Scientist: The target is a Corallococcus antitoxin of the YwqK toxin-antitoxin family, or possibly one domain of it: MQRVQFDDLMVGDDQLMFWGDRPFSGVAFELFPNGRLAIETGYAEGLMEGGSRTWSELGVVVEEVQHWGGVRHGPSRSWDEEGRLRVEAVYEYGILVAEQRWSESGEKEGGWRMGPDDKLFRMLELNRARFGGRAPPV

The starting nanobody, numbered sequentially, is: QVQLVESGGGLVQAGGSLRLSCAASGFIASIIFMAWYRQAPGKEREWVAAIFGLSGTKKYADSVKGRFTISRDNAKNTVYLQMNSLKPEDTAVYYCYVLGSAPYWGQGTQVTVSA

Computed backbone of the complex, before any changes:
């Protein structure tokens, strides 16, 4: 698996990323000035695919996101710098379908889930029908 | 909630200048790069320029090199595109793009360059 710094990649049209003259497949990363890992993102054929992980300068994981086809797809989590879970979400085809937040004390603070009356519900159904046999299960 | 709001588009005569701005609200923890894309009617969305978040490296498409300058103001979470020597071929909807752990797109601002 090839591992390349983000600013060594070529930016292409339609958010494609290239290594040399080919669409990038592998892991792209970036470091803080202090040398610690800042972000690490999987790519397949020029588009984000798989996990992305983001750290604070202190080395604490603060965000994890899953991708397929260049968009958010799967679970997503974020933490504060003390390691407390603050947001957990699920995306499908770039569309937020569920979200749960927590307070600093660890108490659940409201939750939300996509329903038939939400503006993007129809688009979610269309994407499920179109891509459901090819995309990773959520 | 991350939102990207573009401004500065409009109608300008060939040879003129415009400055686009894109303000990000809802802070993004780590920005890999900020960029501008454009889409003319009947064409695919074309990359125009990017500025990398940590290194500050600037990159430009060949069609705009020497005419356009990308810059940022980190204190305001704002990216700019200074467009000089505009040509009718630069007519398009210009989109702000920010790549962090995930991609974020603005809604676009129209730039029209008349002969």
């Amino acid at each position: 698996m090839q591992r390349v710094q983000f600013d060594d990649l070529m930016v292409g049209d339609d958010q494609l990323m290239f290594w040399g003259d080919r669409p990038f497949s592998g892991v792209a990363f970036e470091l803080f000035p202090n040398g610690r890992l800042a972000i690490e993102t999987g790519y397949a054929e020029g588009l984000m695919e798989g996990g992305s992980r983001t750290w604070s300068e202190l080395g604490v994981v603060v965000e994890e996101v899953q991708h397929w086809g260049g968009v958010r797809h799967g679970p997503s989590r974020s933490w504060d710098e003390e390691g407390r879970l603050r947001v957990e979400a699920v995306y499908e085809y770039g569309i937020l379908v569920a979200e749960q937040r927590w307070s600093e004390s660890g108490e659940k603070e409201g939750g939300w889930r996509m329903g038939p009356d939400d503006k993007l519900f129809r688009m979610l159904e269309l994407n499920r029908a179109r891509f459901g046999g090819r995309a990773p299960p959520v | 909630q991350v939102q990207l709001v573009e401004s500065g588009g409009g109608l300008v005569q060939a040879g003129g200048s415009l400055r686009l701005s894109c303000a990000a609200s809802g802070f993004i923890a780590s920005i890999i790069f900020m960029a501008w894309y454009r889409q003319a009617p009947g064409k695919e969305r074309e990359w125009v320029a990017a500025i990398f978040g940590l290194s500050g490296t600037k990159k430009y498409a060949d069609s705009v090199k020497g005419r356009f300058t990308i810059s940022r103001d980190n204190a305001k979470n704002t990216v700019y595109l200074q467009m000089n020597s505009l040509k009718p071929e630069d007519t398009a909807v210009y989109y702000c793009y920010v790549l962090g752990s995930a991609p974020y797109w603005g809604q676009g601002t129209q730039v029209t360059v008349s002969a």

Every structure and binding outcome here comes from computation rather than experiment.

What is the verdict on S to Y at position 55, L to N at position 99 and S to H at position 101?

Colleague: Strongly detrimental, by prediction. In the parent, CDR2's S55 hydrogen-bonds to target D7, while in CDR3, L99 rests against target M48 and S101 hydrogen-bonds to target E63 and H67. The mutant has no reliable pose, so the responsible mutation is unclear.

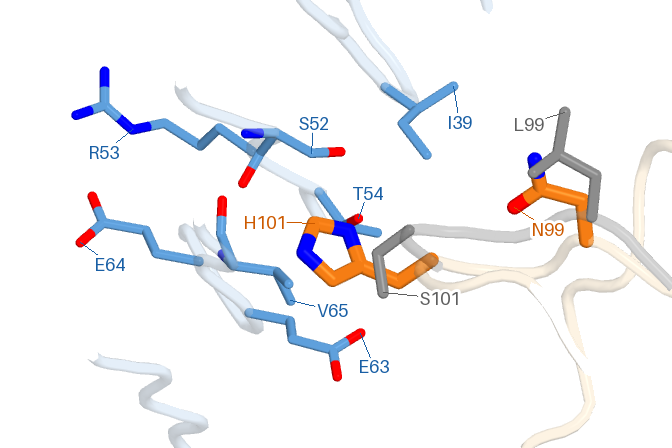
S to H at position 101 and L to N at position 99, overlaid on the parent's pose near target T54, E63 and V65, with old side chains gray, new ones orange and target residues blue. Here and below, any dashes link polar atoms that lie close in one sampled model; the description keeps to bonds found in a majority of the models.

Scientist: How does binding shift, if at all, with F to Y at position 52 and S to F at position 101?

Colleague: Predicted binding shifts upward, and this becomes the parent. In CDR2, Y52 keeps the ring's contacts with target F6 and D7 and adds a hydrogen bond to target L9's backbone. F101 gives up serine's bond to target E63, keeps the backbone bond to H67, and spreads across target I39, S52, R53, T54, E63, V65 and H67. Either the added bond or the broader packing could be responsible.

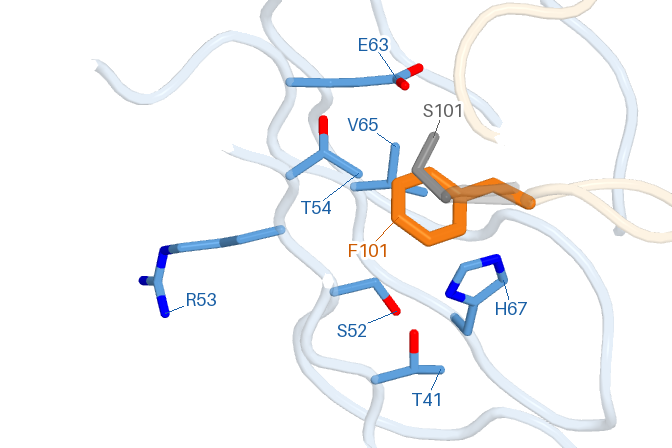
S to F at position 101, beside target S52, T54, E63, V65 and H67.

Scientist: How would you classify S to K at position 30, Y to V at position 52 and G to Q at position 100?

Colleague: Strongly affinity-reducing in the model. CDR1's S30 hydrogen-bonds to target T54 and E63, whereas lysine only grazes target F32. V52 still meets target F6 and D7 but cannot bond to L9, and Q100, like the glycine, makes only glancing contact. The lost hydrogen bonds may contribute.

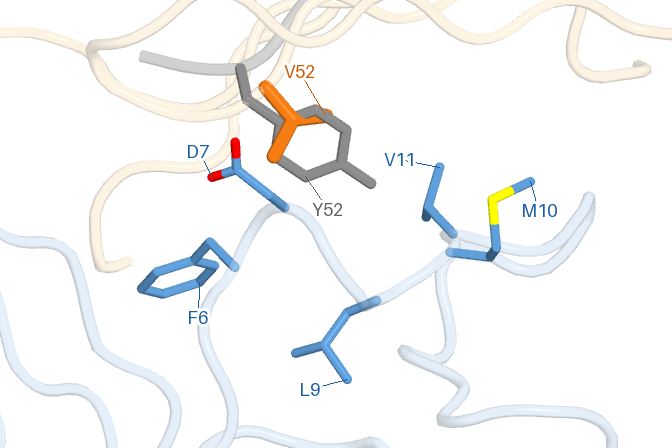
Y to V at position 52, near target F6, D7 and L9.

Scientist: Your verdict on S to P at position 30 alone?

Colleague: Predicted neutral, so the parent stays. Proline exchanges the hydrogen bonds to target T54 and E63 for packing against I39 and T54. Nonpolar contact seems to compensate here.

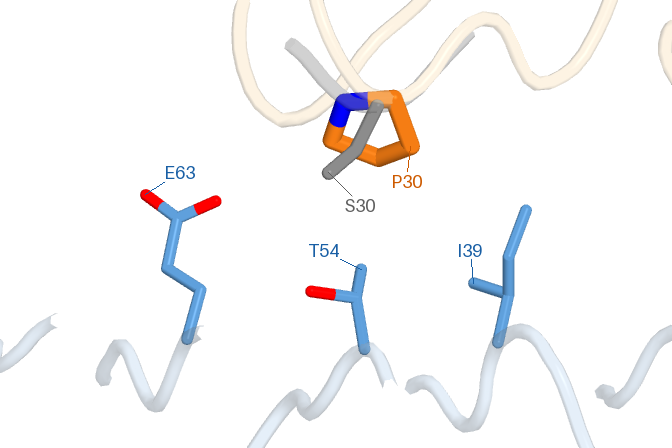
S to P at position 30, near target I39, T54 and E63.

Scientist: Does binding move with S to D at position 55, Y to F at position 97 and F to W at position 101?

Colleague: It drops sharply in the prediction, with no dependable pose. The parent's S55 bonds to target D7 and E30, so aspartate could face repulsion. Position 97, which lies against target Q15, loses its hydroxyl, and tryptophan may crowd the site F101 occupies. None of these explanations is isolated.

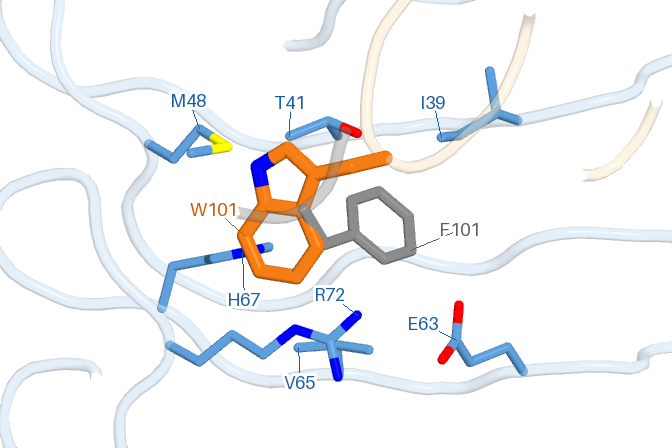
F to W at position 101, near target I39, E63, V65 and H67.

Scientist: Which class fits A to L at position 29, F to I at position 33 and S to L at position 55?

Colleague: Strongly affinity-reducing, as computed, and the docking is uncertain. In the parent's CDR1, A29 brushes target E63 and F33 lies on target V11 and M17. Leucine at 55 removes the hydroxyl that bonds to target D7, a possible cost, though the other mutations may matter too.

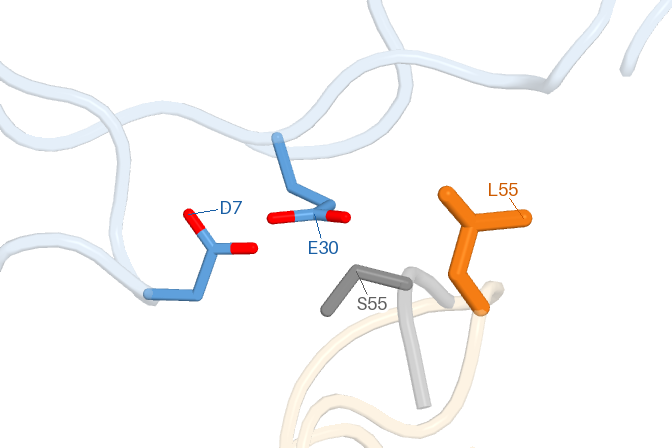
S to L at position 55, overlaid on the parent's pose near target D7 and E30.

Scientist: And the verdict on Y to H at position 97?

Colleague: Predicted to be very detrimental. Histidine still touches target Q15, but the pose shifts. Binder Y37 loses its hydrogen bond to Q15, binder I32 leaves target F6, and binder F33 moves from target M17 to F6. The larger tyrosine ring may help seat the whole nanobody.

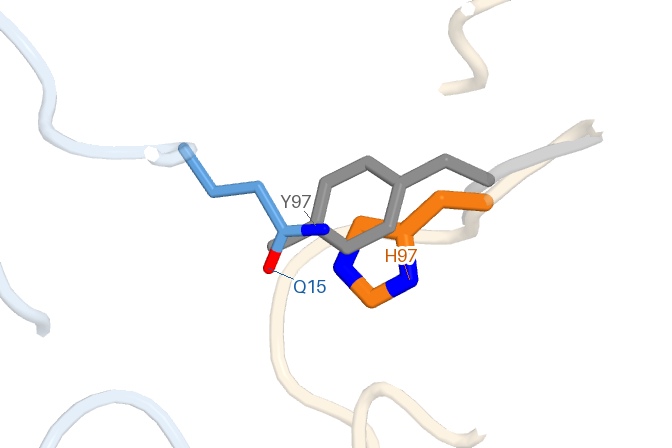
Y to H at position 97 beside target Q15, with the parent overlaid on the new pose.

Scientist: Can you tell me how binding responds to S to A at position 55 with F to Y at position 101?

Colleague: Modelled binding falls steeply, and no trustworthy pose emerges. Alanine removes the hydroxyl that bonds to target D7, while tyrosine adds one to the ring lying against target V65 and H67. The first could cost an anchor, and the second could be hard to accommodate.

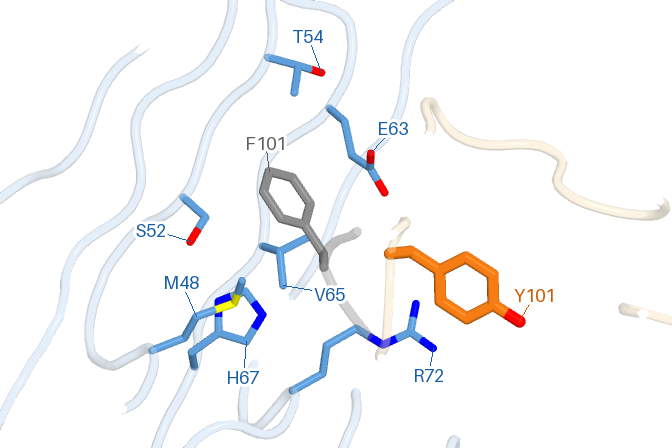
F to Y at position 101, overlaid on the parent's pose near target E63, V65, H67 and R72.

Scientist: How do you classify Y to R at position 52 with F to W at position 101?

Colleague: Predicted to be strongly affinity-reducing, without a settled pose. A flexible cation replaces the ring on target F6 and D7, and a bulkier ring replaces F101. Both tryptophan mutants fare badly, but each carries other mutations, so crowding remains a guess.

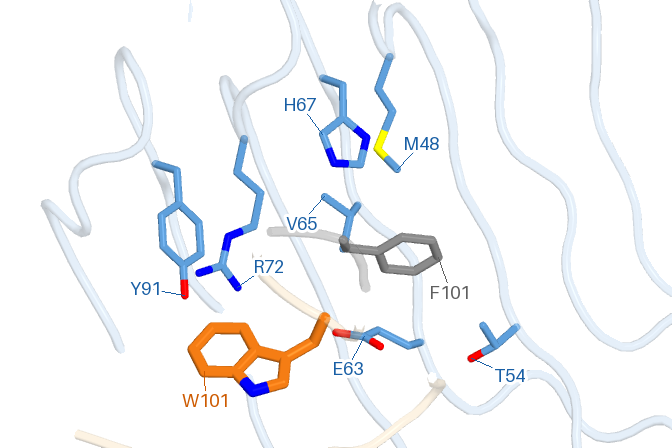
F to W at position 101, overlaid on the parent's pose near target V65, H67 and R72.

Scientist: What is the verdict on F to L at position 33?

Colleague: Beneficial in the prediction, and it becomes the parent. Leucine touches the same target residues, V11 and M17, so the contacts don't explain the gain. A smaller, flexible side chain may simply fit this hydrophobic patch better.

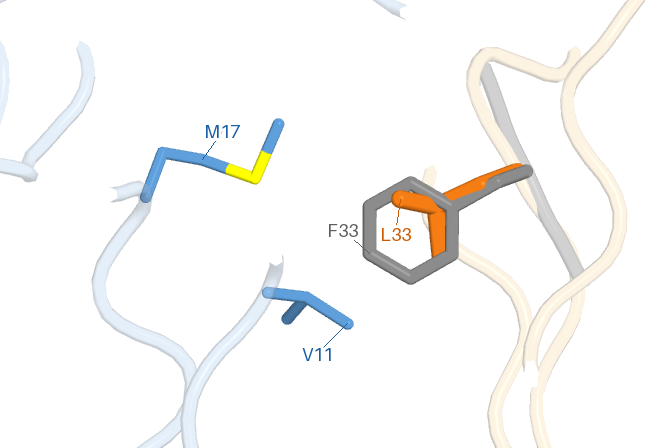
F to L at position 33, beside target V11 and M17.

Scientist: Is there a shift with F to E at position 101?

Colleague: Predicted binding hardly moves, and F101 stays. Glutamate gives up the ring's broad packing and sits near the like charge of target E63, but it keeps the backbone bond to target H67 and forms a salt bridge with target R72. That charge pairing may offset the losses.

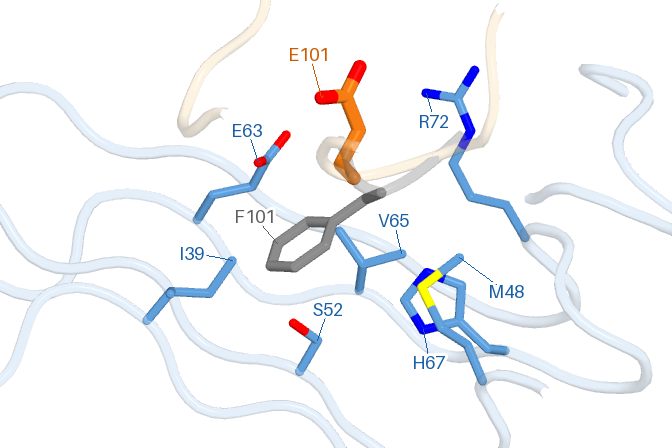
F to E at position 101, near target E63, H67 and R72.

Scientist: How would you class I to L at position 32 with G to S at position 100?

Colleague: Neutral, as modelled, so neither is kept. CDR1's L32 meets target F6 and I39 just as isoleucine does, and S100, like glycine, only skims target M48. Nearby contacts rearrange, but the chemistry at both positions changes little.

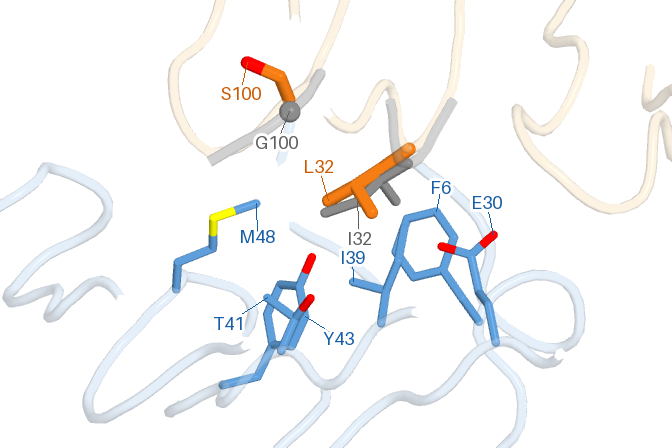
I to L at position 32 and G to S at position 100, near target F6, I39 and M48.

Scientist: Your verdict on I to V at position 32 with L to D at position 54?

Colleague: Highly detrimental by prediction, with no credible pose. Valine shortens the side chain reaching target F6 and I39. In CDR2, L54 lies against target E30 and F32, so aspartate would replace nonpolar contact with a negative charge beside a glutamate. Either could hurt.

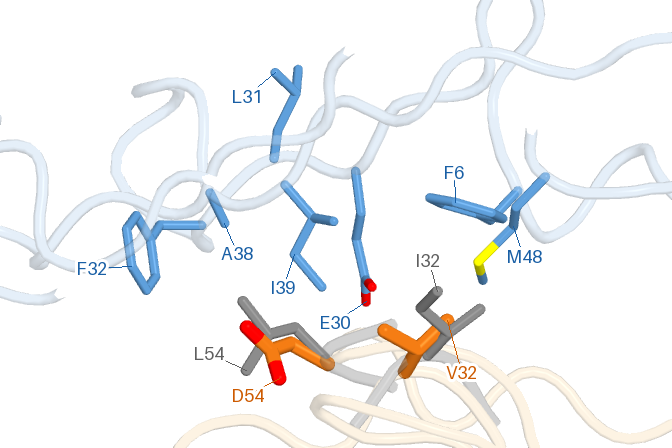
I to V at position 32 and L to D at position 54, overlaid on the parent's pose near target F6, E30, F32 and I39.

Scientist: What happens to binding with L to Y at position 54, S to T at position 55 and A to E at position 102?

Colleague: The prediction stays about level, and the parent is unchanged. Y54 extends its packing to target A38 and I39, T55 preserves the hydrogen bond to target D7, and CDR3's E102 turns a faint contact with target R72 into a salt bridge. However, both backbone bonds to target E30 go, and binder L33 leaves target M17, so gains and losses may cancel.

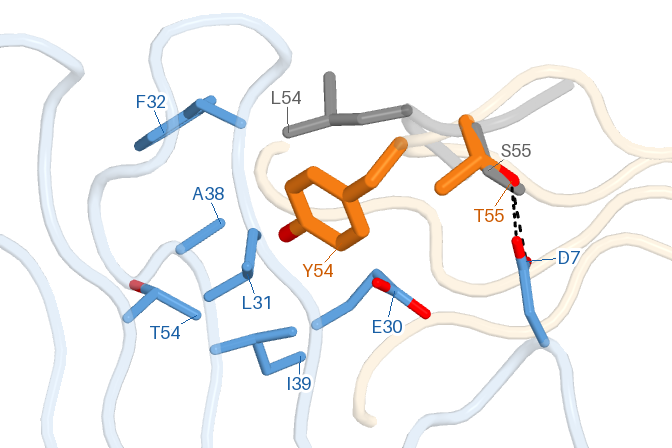
L to Y at position 54 and S to T at position 55, near target D7, E30, F32 and I39.

Scientist: Where would you place G to V at position 53?

Colleague: In the neutral class, computationally, and it isn't kept. This CDR2 glycine scarcely reaches target E30, and valine finds no lasting partner, so the added bulk seems to offer little.

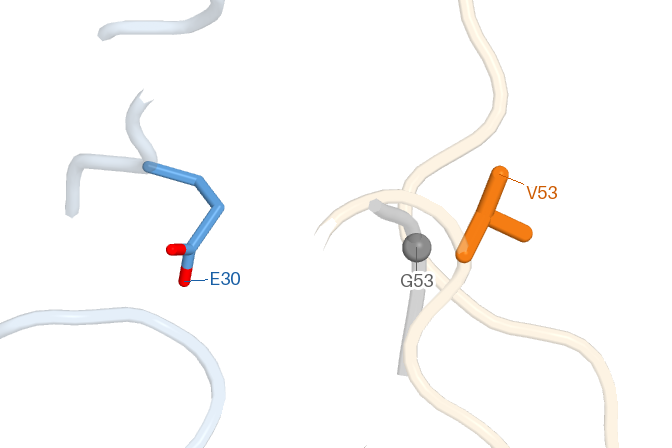
G to V at position 53, near target E30.

Scientist: What is the verdict on A to F at position 29, S to P at position 30 and I to K at position 32?

Colleague: Detrimental, the model says. F29 only brushes target E63, and P30 meets target I39 and T54. K32 abandons the packing on target F6 and I39 and lies near the like charge of target R72. The pose shifts, and binder L33 loses target V11 and M17. Lysine is the likeliest cause, since proline alone is tolerated, though F29 could contribute.

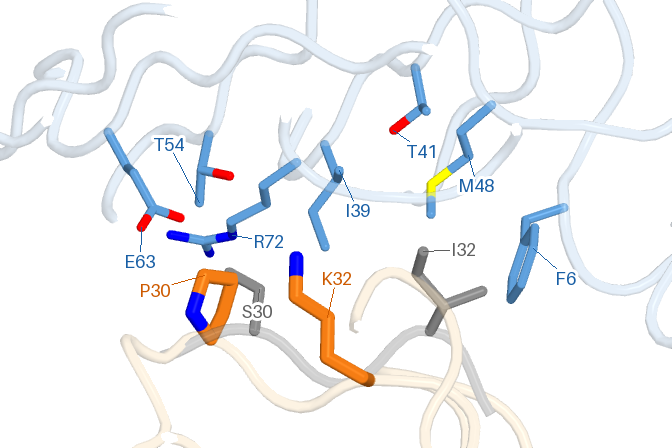
I to K at position 32 and S to P at position 30, near target F6, I39, T54 and R72.

Scientist: How does binding shift, if at all, with S to P at position 30, I to L at position 32 and P to S at position 103?

Colleague: Upward in the prediction, so all three are kept. P30 trades a hydrogen bond to target T54 for packing on I39 and T54, L32 retains target F6 and I39, and binder L33 now reaches F6 too. CDR3's position 103 has no persistent contact either way. P30 and L32 each appear in earlier neutral mutants, so the gain may come from their combination or indirectly from S103.

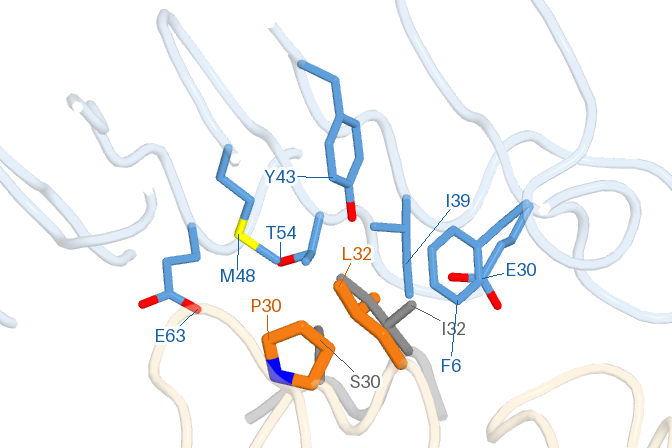
I to L at position 32 and S to P at position 30, near target F6, I39 and T54.

Scientist: Which design comes out best overall?

Colleague: That one, carrying P30, L32, L33, Y52, F101 and S103. Its predicted binding is far better than the starting nanobody's, and its interface is confidently modelled: QVQLVESGGGLVQAGGSLRLSCAASGFIAPILLMAWYRQAPGKEREWVAAIYGLSGTKKYADSVKGRFTISRDNAKNTVYLQMNSLKPEDTAVYYCYVLGFASYWGQGTQVTVSA

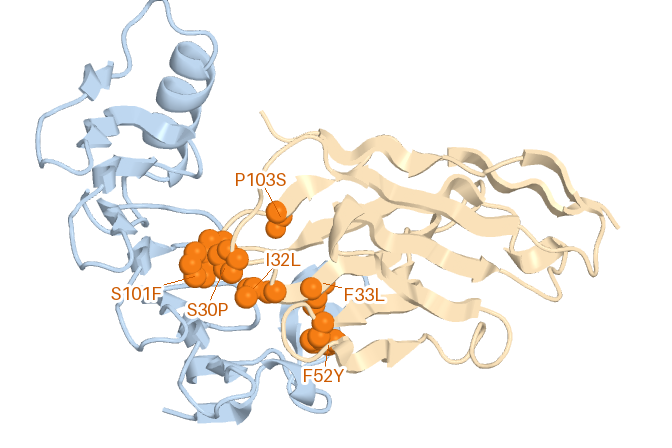
The final complex, with the target pale blue, the binder pale orange and side chains that differ from the start as orange spheres.

Scientist: So what does this target want from a binder?

Colleague: The predictions favor nonpolar CDR1 side chains: P30, L32 and L33 cover target I39, T54, F6, V11 and M17. In CDR2, they favor tyrosine at 52 against target F6, D7 and L9, a small hydroxyl at 55 for target D7, and a sizeable uncharged residue at 54 beside target E30. In CDR3, they favor Y97 on target Q15, and either phenylalanine at 101 across target V65 and H67 or glutamate paired with target R72. Binder Y37, W47, T57, K59 and W105, never mutated, add contacts along target D7 to Q15.

The clearest thing to avoid is histidine at 97. The predictions also argue against lysine at 32, acids at 54 or 55, losing the ring at 52 or the hydroxyl at 55, and rings larger than phenylalanine at 101, though these all come from combined mutations.